The target was an ABM domain-containing protein from Sphingomonadales.

Target sequence: MIILAGHLKTAPELVEDLAATLRGLVEPTLKEDGCLNYHFAIYDPAAGTVLVFERWRDEAALATHLAQPAVTAVLGGWAERIDVSGVRKFDASNERGFMD

Starting antibody Fv, with VH and VL each numbered sequentially: VH: EVQLVQSGAEVKKPGASVKVSCKASGYDIAQYGTHWVRQAPGQGLEWIGGIFLAFGLIIYRRKFQGRVTMTADTSTSTVYMELSSLRSEDTAVYYCARSQWGSFAYWGQGTLVTVSS VL: DVQVTQSPSSLSASVGDRVTITCRSSQSVNRGKNRNSLSWYLHKPGKAPQLLIIEIRFRASGVPDRFSGSGSGTDFTLTISSLQPEDFATYYCMQMDGSKATFGQGTKVEIK

The two are predicted to dock like this:
């Protein structure tokens, strides 16, 4: 299982537009094969940060998602305005309830 | 310190291909866009394209679509640009540059490619 | 396609002169309303280009105070308040449109 977690950063004056753009991808992405979670939320508008949380069954499911025309169009339009260094990718196993 | 070091000058015949390397140090090439810009003799700066590894995204200027290929090797921190079907008008100095927020603050030293009969 | 036009294409000036170079884009650069950006570069033969101005008006690290940028919408200006011997070079504006860059044609600043 793949987890993407952390923050996207943009200019503070662009954060609402970025969040709205990313939220527009949520419903169709949750219908994709291998998408387990796909969530974005504004975290600190003064710093221009948007929380990212995604879970994917495997690398192939994530790669297929990233190749979608709608996704590549968003990334192409934002490539020079987003800092992605705060988003991390993890291999994860042994999922269980947090109390187990 | 950020540094970009390019491969050496090349002399090519028309119809050949050239592959220029750009070795980065002081940062992770997966986190920033790398762009290629050229200058032909007596001409201005001309953007060729960019590679954005964090997004799995490569964008070419339409003029070069079909003749240019950009690749990267993160294990060696190196970006490549290959230009095929060379013509005399492709004679230029080729630069790699790292972008941040839409500006090119860091540049390689340039690679002269000469295309002659 | 974005078009970026500089004026003049060349100029002659003396050390100490005030120099003004203009850049016009076919697409608006409007910080906070679109993702477009405009930057200025200095280029000398045999050297890599040097970033001077970020986001229309901010000097890049290590750039002297004599360089300033201004403008809005589609019209932008680089000003050198007192030209120095090392400033004789070709100057370029560049618009970044999302992920694509377009350079102006260049303005060559020559010694009079």
């Amino acid at each position: 299982m793949i987890i993407l977690a952390g923050h996207l950063k943009t200019a503070p004056e662009l954060v609402e537009d970025l969040a709205a753009t990313l939220r527009g991808l949520v419903e169709p992405t949750l219908k994709e094969d291998g998408c387990l979670n796909y969530h974005f939320a504004i975290y600190d508008p003064a710093a221009g940060t948007v929380l990212v949380f995604e879970r994917w069954r495997d690398e192939a499911a994530l790669a297929t998602h990233l190749a979608q025309p709608a996704v590549t169009a968003v990334l192409g339009g934002w490539a020079e305005r987003i800092d992605v260094s705060g988003v991390r990718k993890f291999d994860a196993s042994n999922e269980r309830g947090f109390m187990d | 310190e950020v540094q970009l070091v390019q491969s050496g000058a090349e002399v090519k015949k028309p119809g050949a291909s050239v592959k220029v390397s750009c070795k980065a140090s002081g940062y992770d090439i997966a986190q920033y866009g790398t762009h290629w810009v050229r200058q032909a003799p007596g001409q201005g700066l001309e953007w060729i394209g960019g590679i954005f590894l964090a997004f799995g995204l490569i964008i070419y200027r339409r003029k070069f679509q079909g003749r240019v290929t950009m690749t990267a090797d993160t294990s060696t921190s190196t970006v490549y640009m290959e230009l095929s079907s060379l013509r005399s008008e492709d004679t230029a100095v080729y630069y790699c540059a790292r972008s941040q927020w839409g500006s090119f603050a860091y540049w390689g030293q340039g690679t002269l490619v000469t295309v002659s009969s | 396609d974005v078009q970026v036009t500089q004026s003049p294409s060349s100029l002659s000036a003396s050390v100490g002169d005030r120099v003004t170079i203009t850049c016009r884009s076919s697409q608006s650069v409007n910080r906070g309303k679109n993702r477009n950006s405009l930057s200025w570069y200095l280029h000398k033969p045999g050297k890599a280009p040097q970033l001077l101005i970020i986001e229309i008006r901010f000097r890049a690290s290590g750039v002297p105070d004599r360089f300033s940028g201004s403008g809005s919408g589609t019209d932008f200006t680089l000003t050198i308040s007192s030209l120095q011997p090392e400033d004789f070079a070709t100057y370029y504006c560049m618009q970044m449109d999302g992920s694509k860059a377009t350079f102006g044609q260049g303005t060559k600043v020559e010694i009079k």

All structures and changes in binding were predicted by computation, not measured at the bench.

Together, VH A54L, VL R31K and VL S37K left the predicted hold on the target far looser than that of the starting design, which remained the reference. VH Ala54 had grazed target Val84, VL Ser37 had grazed target Arg81, and VL Arg31 had no stable partner. The mutant could not be placed reliably, so no single mutation could be blamed.

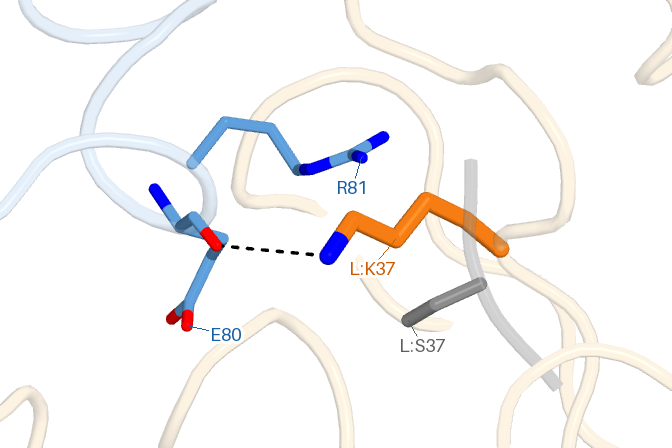
VL S37K is shown with the old side chain in gray, the new one in orange, and target Glu80 and Arg81 in blue. The close-ups each come from a single predicted structure, whose polar contacts are dashed; the description keeps to bonds found in a majority of the models.

VH A54P was evaluated next and gave a looser predicted binder than the reference. No dependable complex emerged to show what became of the light contact with target Val84. Proline restricts the backbone and may have distorted CDR-H2, whose VH Phe52 and Phe55 rested on the target.

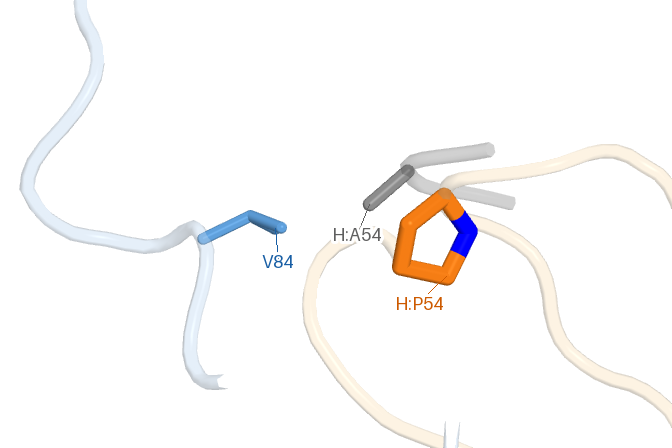
VH A54P is shown beside target Val84.

The combination of VH Y32R and VL N34G helped predicted binding and became the reference. In CDR-H1, VH Tyr32 had made no lasting contact, whereas arginine lay against target Asp83 and formed a salt bridge with it. In CDR-L1, VL Asn34 had only brushed target Leu14 and Arg81, while glycine hydrogen-bonded to Arg81 through its backbone, as VL Arg35 and Asn36 ceased to do. VH Trp101 also gained contacts with target Lys9, Ala11 and the Glu80 backbone. Charge pairing and a resettled loop could both have contributed.

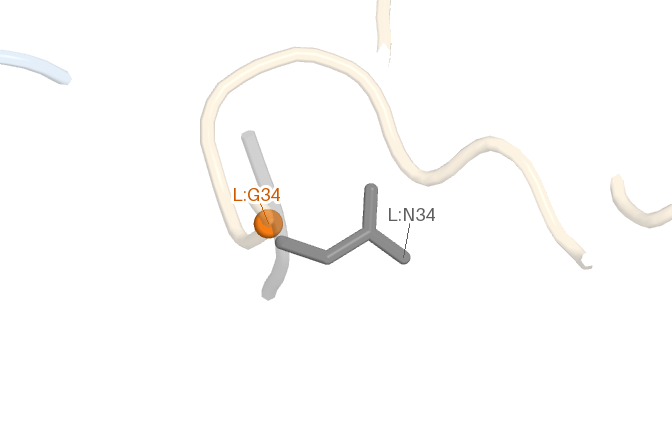
VL N34G is shown with the old binder laid onto the new pose and no target residue near enough to draw.

Given VH W101L, the model expected greatly diminished binding. This CDR-H3 tryptophan had spanned two stretches of the target, Lys9 to Ala11 and Arg81 to Asp83, while its backbone bonded to that of Glu80. The mutant had no reliable binding mode, probably because leucine could not cover the same surface as the broad indole ring.

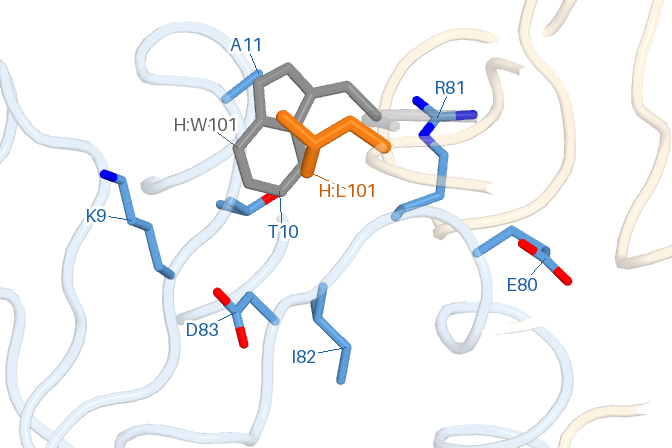
VH W101L is shown among target Lys9 to Ala11 and Glu80 to Asp83.

When the binder took on VH G102H, its engagement was predicted to be impaired. Histidine kept the glycine's backbone hydrogen bond to target Glu80, touched Glu80 and Arg81, and hydrogen-bonded to the latter. However, VH Arg32 lost its packing against target Asp83, and VH Phe55 and Trp101 lost target Ile82. The added bulk in CDR-H3 seemed to buy local contacts at the expense of the wider fit.

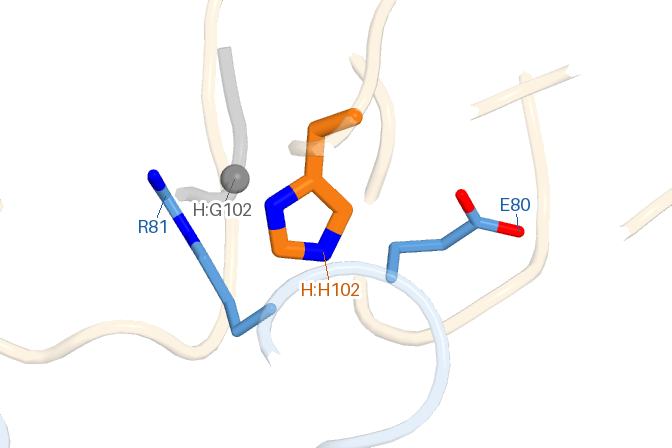
VH G102H is shown with target Glu80 and Arg81.

VH R32Q with VL R35D left the modelled hold much looser, and no trustworthy complex was obtained. Glutamine lacked the charge that had paired with target Asp83, while aspartate put a negative charge where VL Arg35 had met target Gly77. Carbonyls near the end of that target helix might disfavor an acid, but the two effects were not separated.

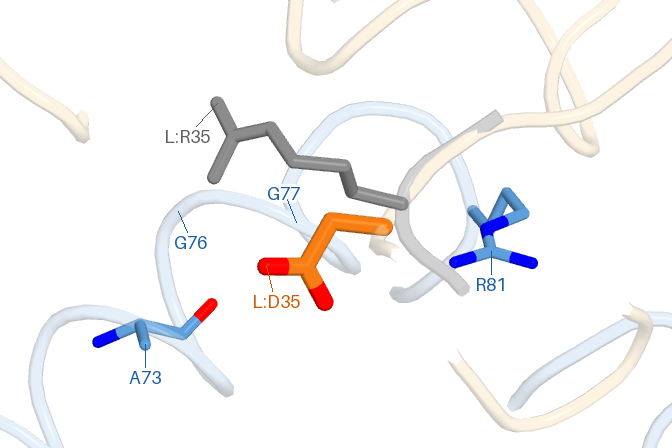
VL R35D is shown with target Ala73, Gly76, Gly77 and Arg81.

The next mutant, VH W101Y, was computed to be a far looser binder than the reference. It could not be positioned with confidence, which suggested that an aromatic ring alone was not enough to replace tryptophan between the target segments around Thr10 and Arg81.

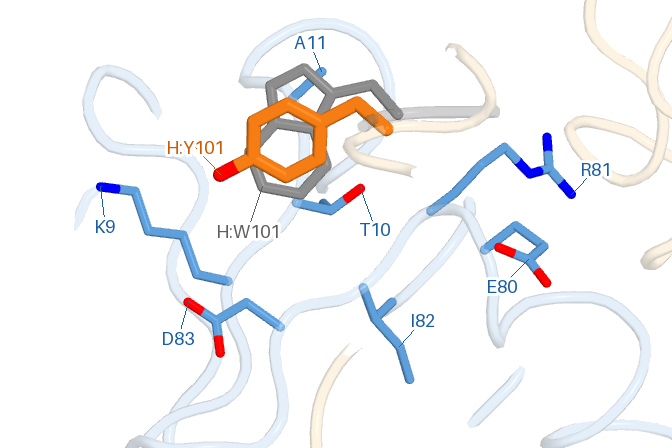
VH W101Y is shown among target Lys9 to Ala11 and Glu80 to Asp83.

The triple mutation VH L57R, VL R35K and VL R57A helped predicted binding and was carried forward. In CDR-H2, VH Leu57 had scarcely reached target Ala79, but arginine lay against target Gly76 and hydrogen-bonded to its backbone. A long donor plausibly suited a helix surface left open by glycine. VL Lys35 kept the contact with target Gly77, and VL position 57 had no steady partner before or after. The new bond was the most visible explanation, although no mutant isolated it.

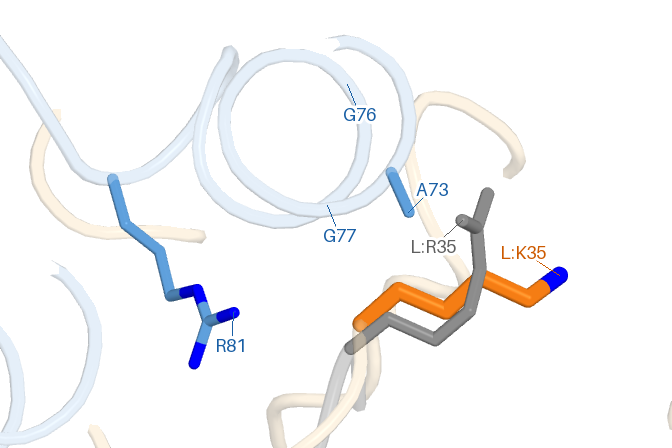
VL R35K is shown with target Ala73, Gly76, Gly77 and Arg81.

Given VH R57Y and VH W101Y, the model expected sharply diminished binding relative to the new reference. VH Tyr57 lost the arginine's contacts with target Gly76. VH Tyr101 retained target Thr10, Ala11 and the backbone bond to Glu80, but gave up Lys9 and Arg81 to Asp83. This smaller footprint agreed with the earlier result for VH W101Y alone.

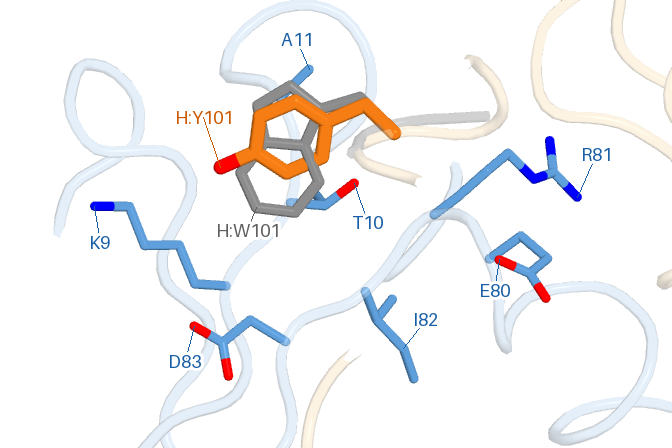
VH W101Y in this double mutant is shown with target Lys9 to Ala11 and Glu80 to Asp83.

Once the binder took on VL I54W, its predicted engagement was enhanced, and this mutant became the reference. The framework isoleucine had only skimmed target Ala11 and Glu13, whereas tryptophan settled against both and against Leu14. The larger ring apparently closed a gap at the start of a target helix, extending the interface beyond the CDRs.

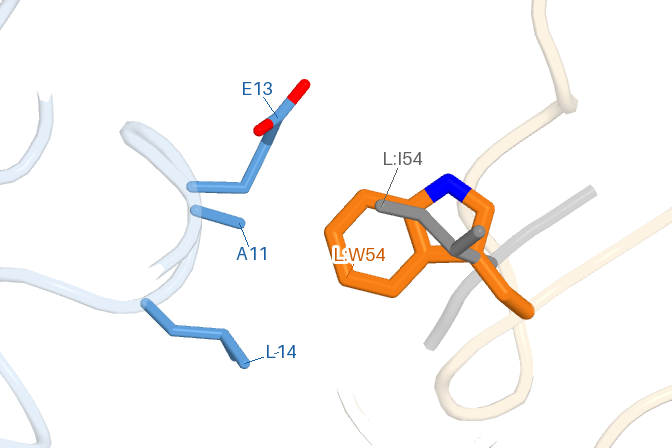
VL I54W is shown with target Ala11, Glu13 and Leu14.

VH R32K, VH F52N and VH W101F together left the computed hold looser. VH Lys32 kept the salt bridge to target Asp83 without the packing. VH Asn52 exchanged ring contacts with target Ala79 and Glu80 for hydrogen bonds, and VH Phe101 no longer reached target Lys9, Arg81 or Ile82. VH Arg57 also let go of target Gly76. The new polar bonds seemingly did not repay these losses.

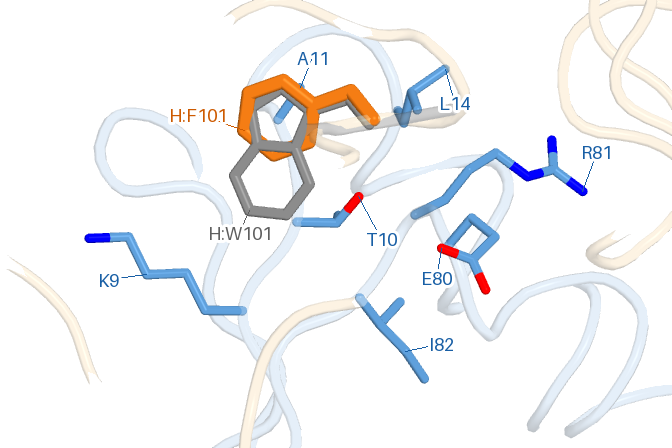
VH W101F is shown with target Lys9 to Ala11, Leu14 and Glu80 to Ile82.

The VH Q31Y mutation helped predicted binding and joined the reference. Glutamine at this CDR-H1 position had rested on target Ser85 alone, while tyrosine covered Val84 as well. Its ring probably offered the valine a better nonpolar partner.

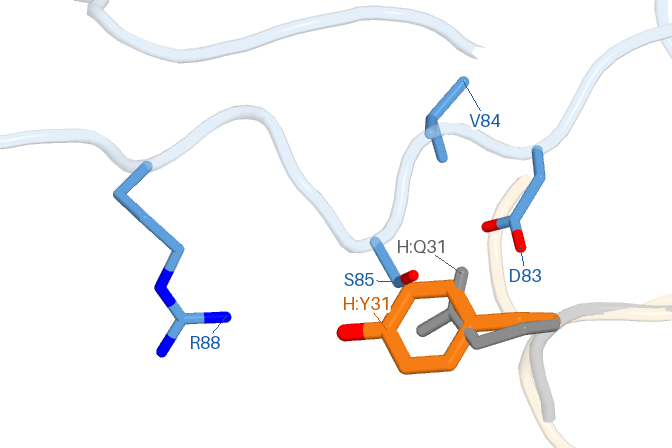
VH Q31Y is shown with target Asp83, Val84, Ser85 and Arg88.

Given VH G33Y, the expected binding was greatly diminished. Tyrosine turned a marginal CDR-H1 contact with target Glu80 into a close one, but VH Phe52 lost Glu80, and VH Phe55 lost target Ala79 and Ile82. As at VH position 102, filling the space beside Glu80 appeared to displace other contacts.

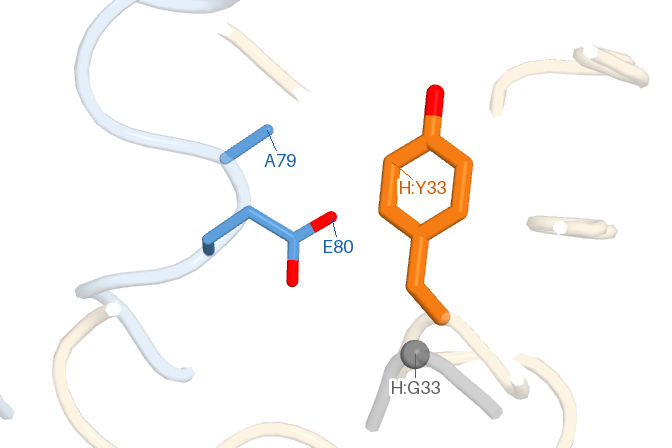
VH G33Y is shown with target Ala79 and Glu80.

When the binder took on VL G98Y, its predicted engagement was roughly preserved, and the reference kept glycine. That CDR-L3 residue had lightly touched target Gly76 and Glu80, while tyrosine lay over Gly76 and Gly77. There seemed to be room for a ring, though the contacts did not explain why it brought no gain.

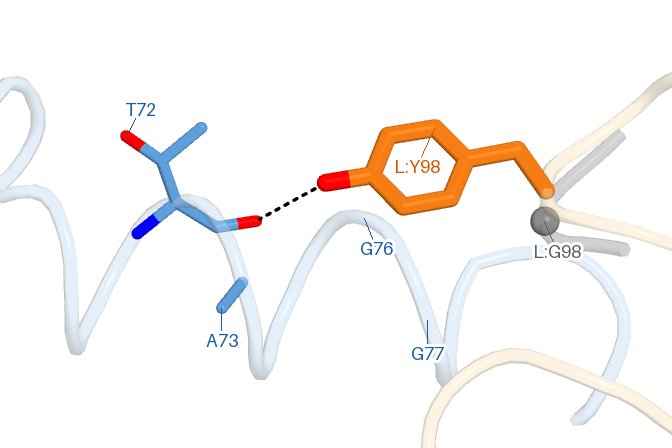
VL G98Y is shown with target Thr72, Ala73, Gly76 and Gly77.

VH F55L left the predicted hold looser. The CDR-H2 phenylalanine had covered a hydrophobic patch of target Leu75, Ala79, Ile82 and Val84, of which leucine reached only Ala79. VH Phe52 also lost target Glu80, and VH Arg57 its hydrogen bond to target Gly76. The patch appeared to need reach as well as hydrophobicity.

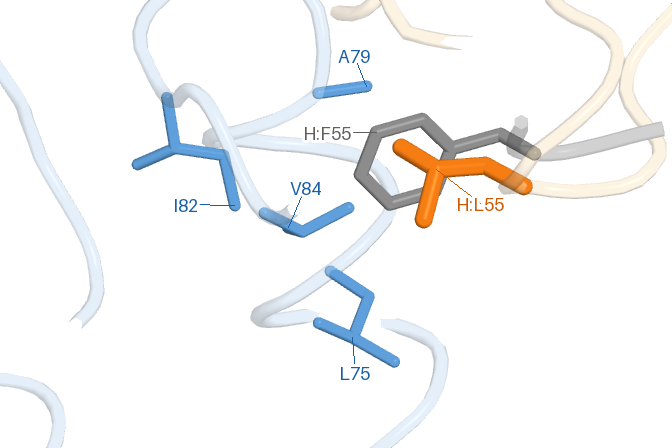
VH F55L is shown with target Leu75, Ala79, Ile82 and Val84.

VH F55M was evaluated with VL G32M, and the result was a looser predicted binder than the reference. VH Met55 covered the same patch except for target Leu75. In CDR-L1, VL Met32 replaced the glycine's glancing contacts with packing against target Asp17 and a backbone hydrogen bond to Thr21. Meanwhile, VH Arg32 lost its packing against target Asp83, and VH Arg57 its bond to target Gly76. Either methionine could have been responsible.

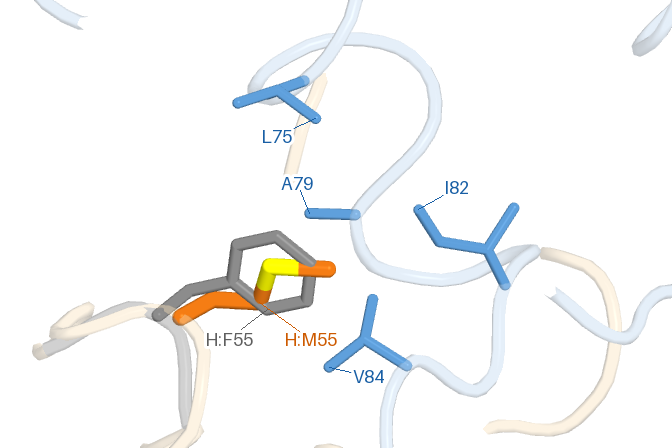
VH F55M is shown with target Leu75, Ala79, Ile82 and Val84.

The best design carried VH Q31Y, Y32R and L57R with VL N34G, R35K, I54W and R57A. It was predicted to bind far better than the start, with a confidently modelled interface.

Final sequence: VH: EVQLVQSGAEVKKPGASVKVSCKASGYDIAYRGTHWVRQAPGQGLEWIGGIFLAFGRIIYRRKFQGRVTMTADTSTSTVYMELSSLRSEDTAVYYCARSQWGSFAYWGQGTLVTVSS VL: DVQVTQSPSSLSASVGDRVTITCRSSQSVNRGKGKNSLSWYLHKPGKAPQLLIWEIAFRASGVPDRFSGSGSGTDFTLTISSLQPEDFATYYCMQMDGSKATFGQGTKVEIK

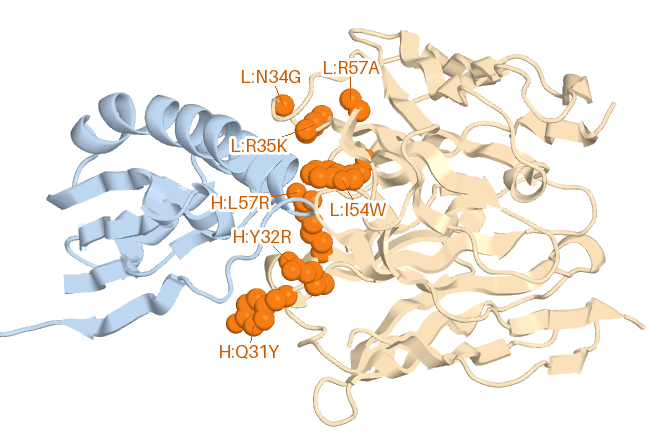
The whole final complex is shown with the target in pale blue, the binder in pale orange, and side chains that differ from the start as orange spheres.

Overall, the predictions favored a binder built around the target loop from Glu80 to Ser85. Target Glu80 took hydrogen bonds from VH His35, VH Ser99, VL Ser99 and the CDR-H3 backbone, while target Arg81 and Asp83 paired with opposite charges at VL Glu55 and VH Arg32. Large aromatics were preferred around this polar center: VH Trp101 bridging two target segments, VH Phe55 on the hydrophobic patch, VH Tyr31 over target Val84 and Ser85, and VL Trp54 against target Ala11, Glu13 and Leu14. Support for VH Phe52, for VL Gly34, and for basic residues at VH 57 and VL 35, facing target Gly76 and Gly77, came only from combined mutations.

The predictions disfavored smaller side chains at VH 101 and VH 55, proline at VH 54, and bulky replacements for VH Gly33 and Gly102, where new contacts came with the loss of established ones.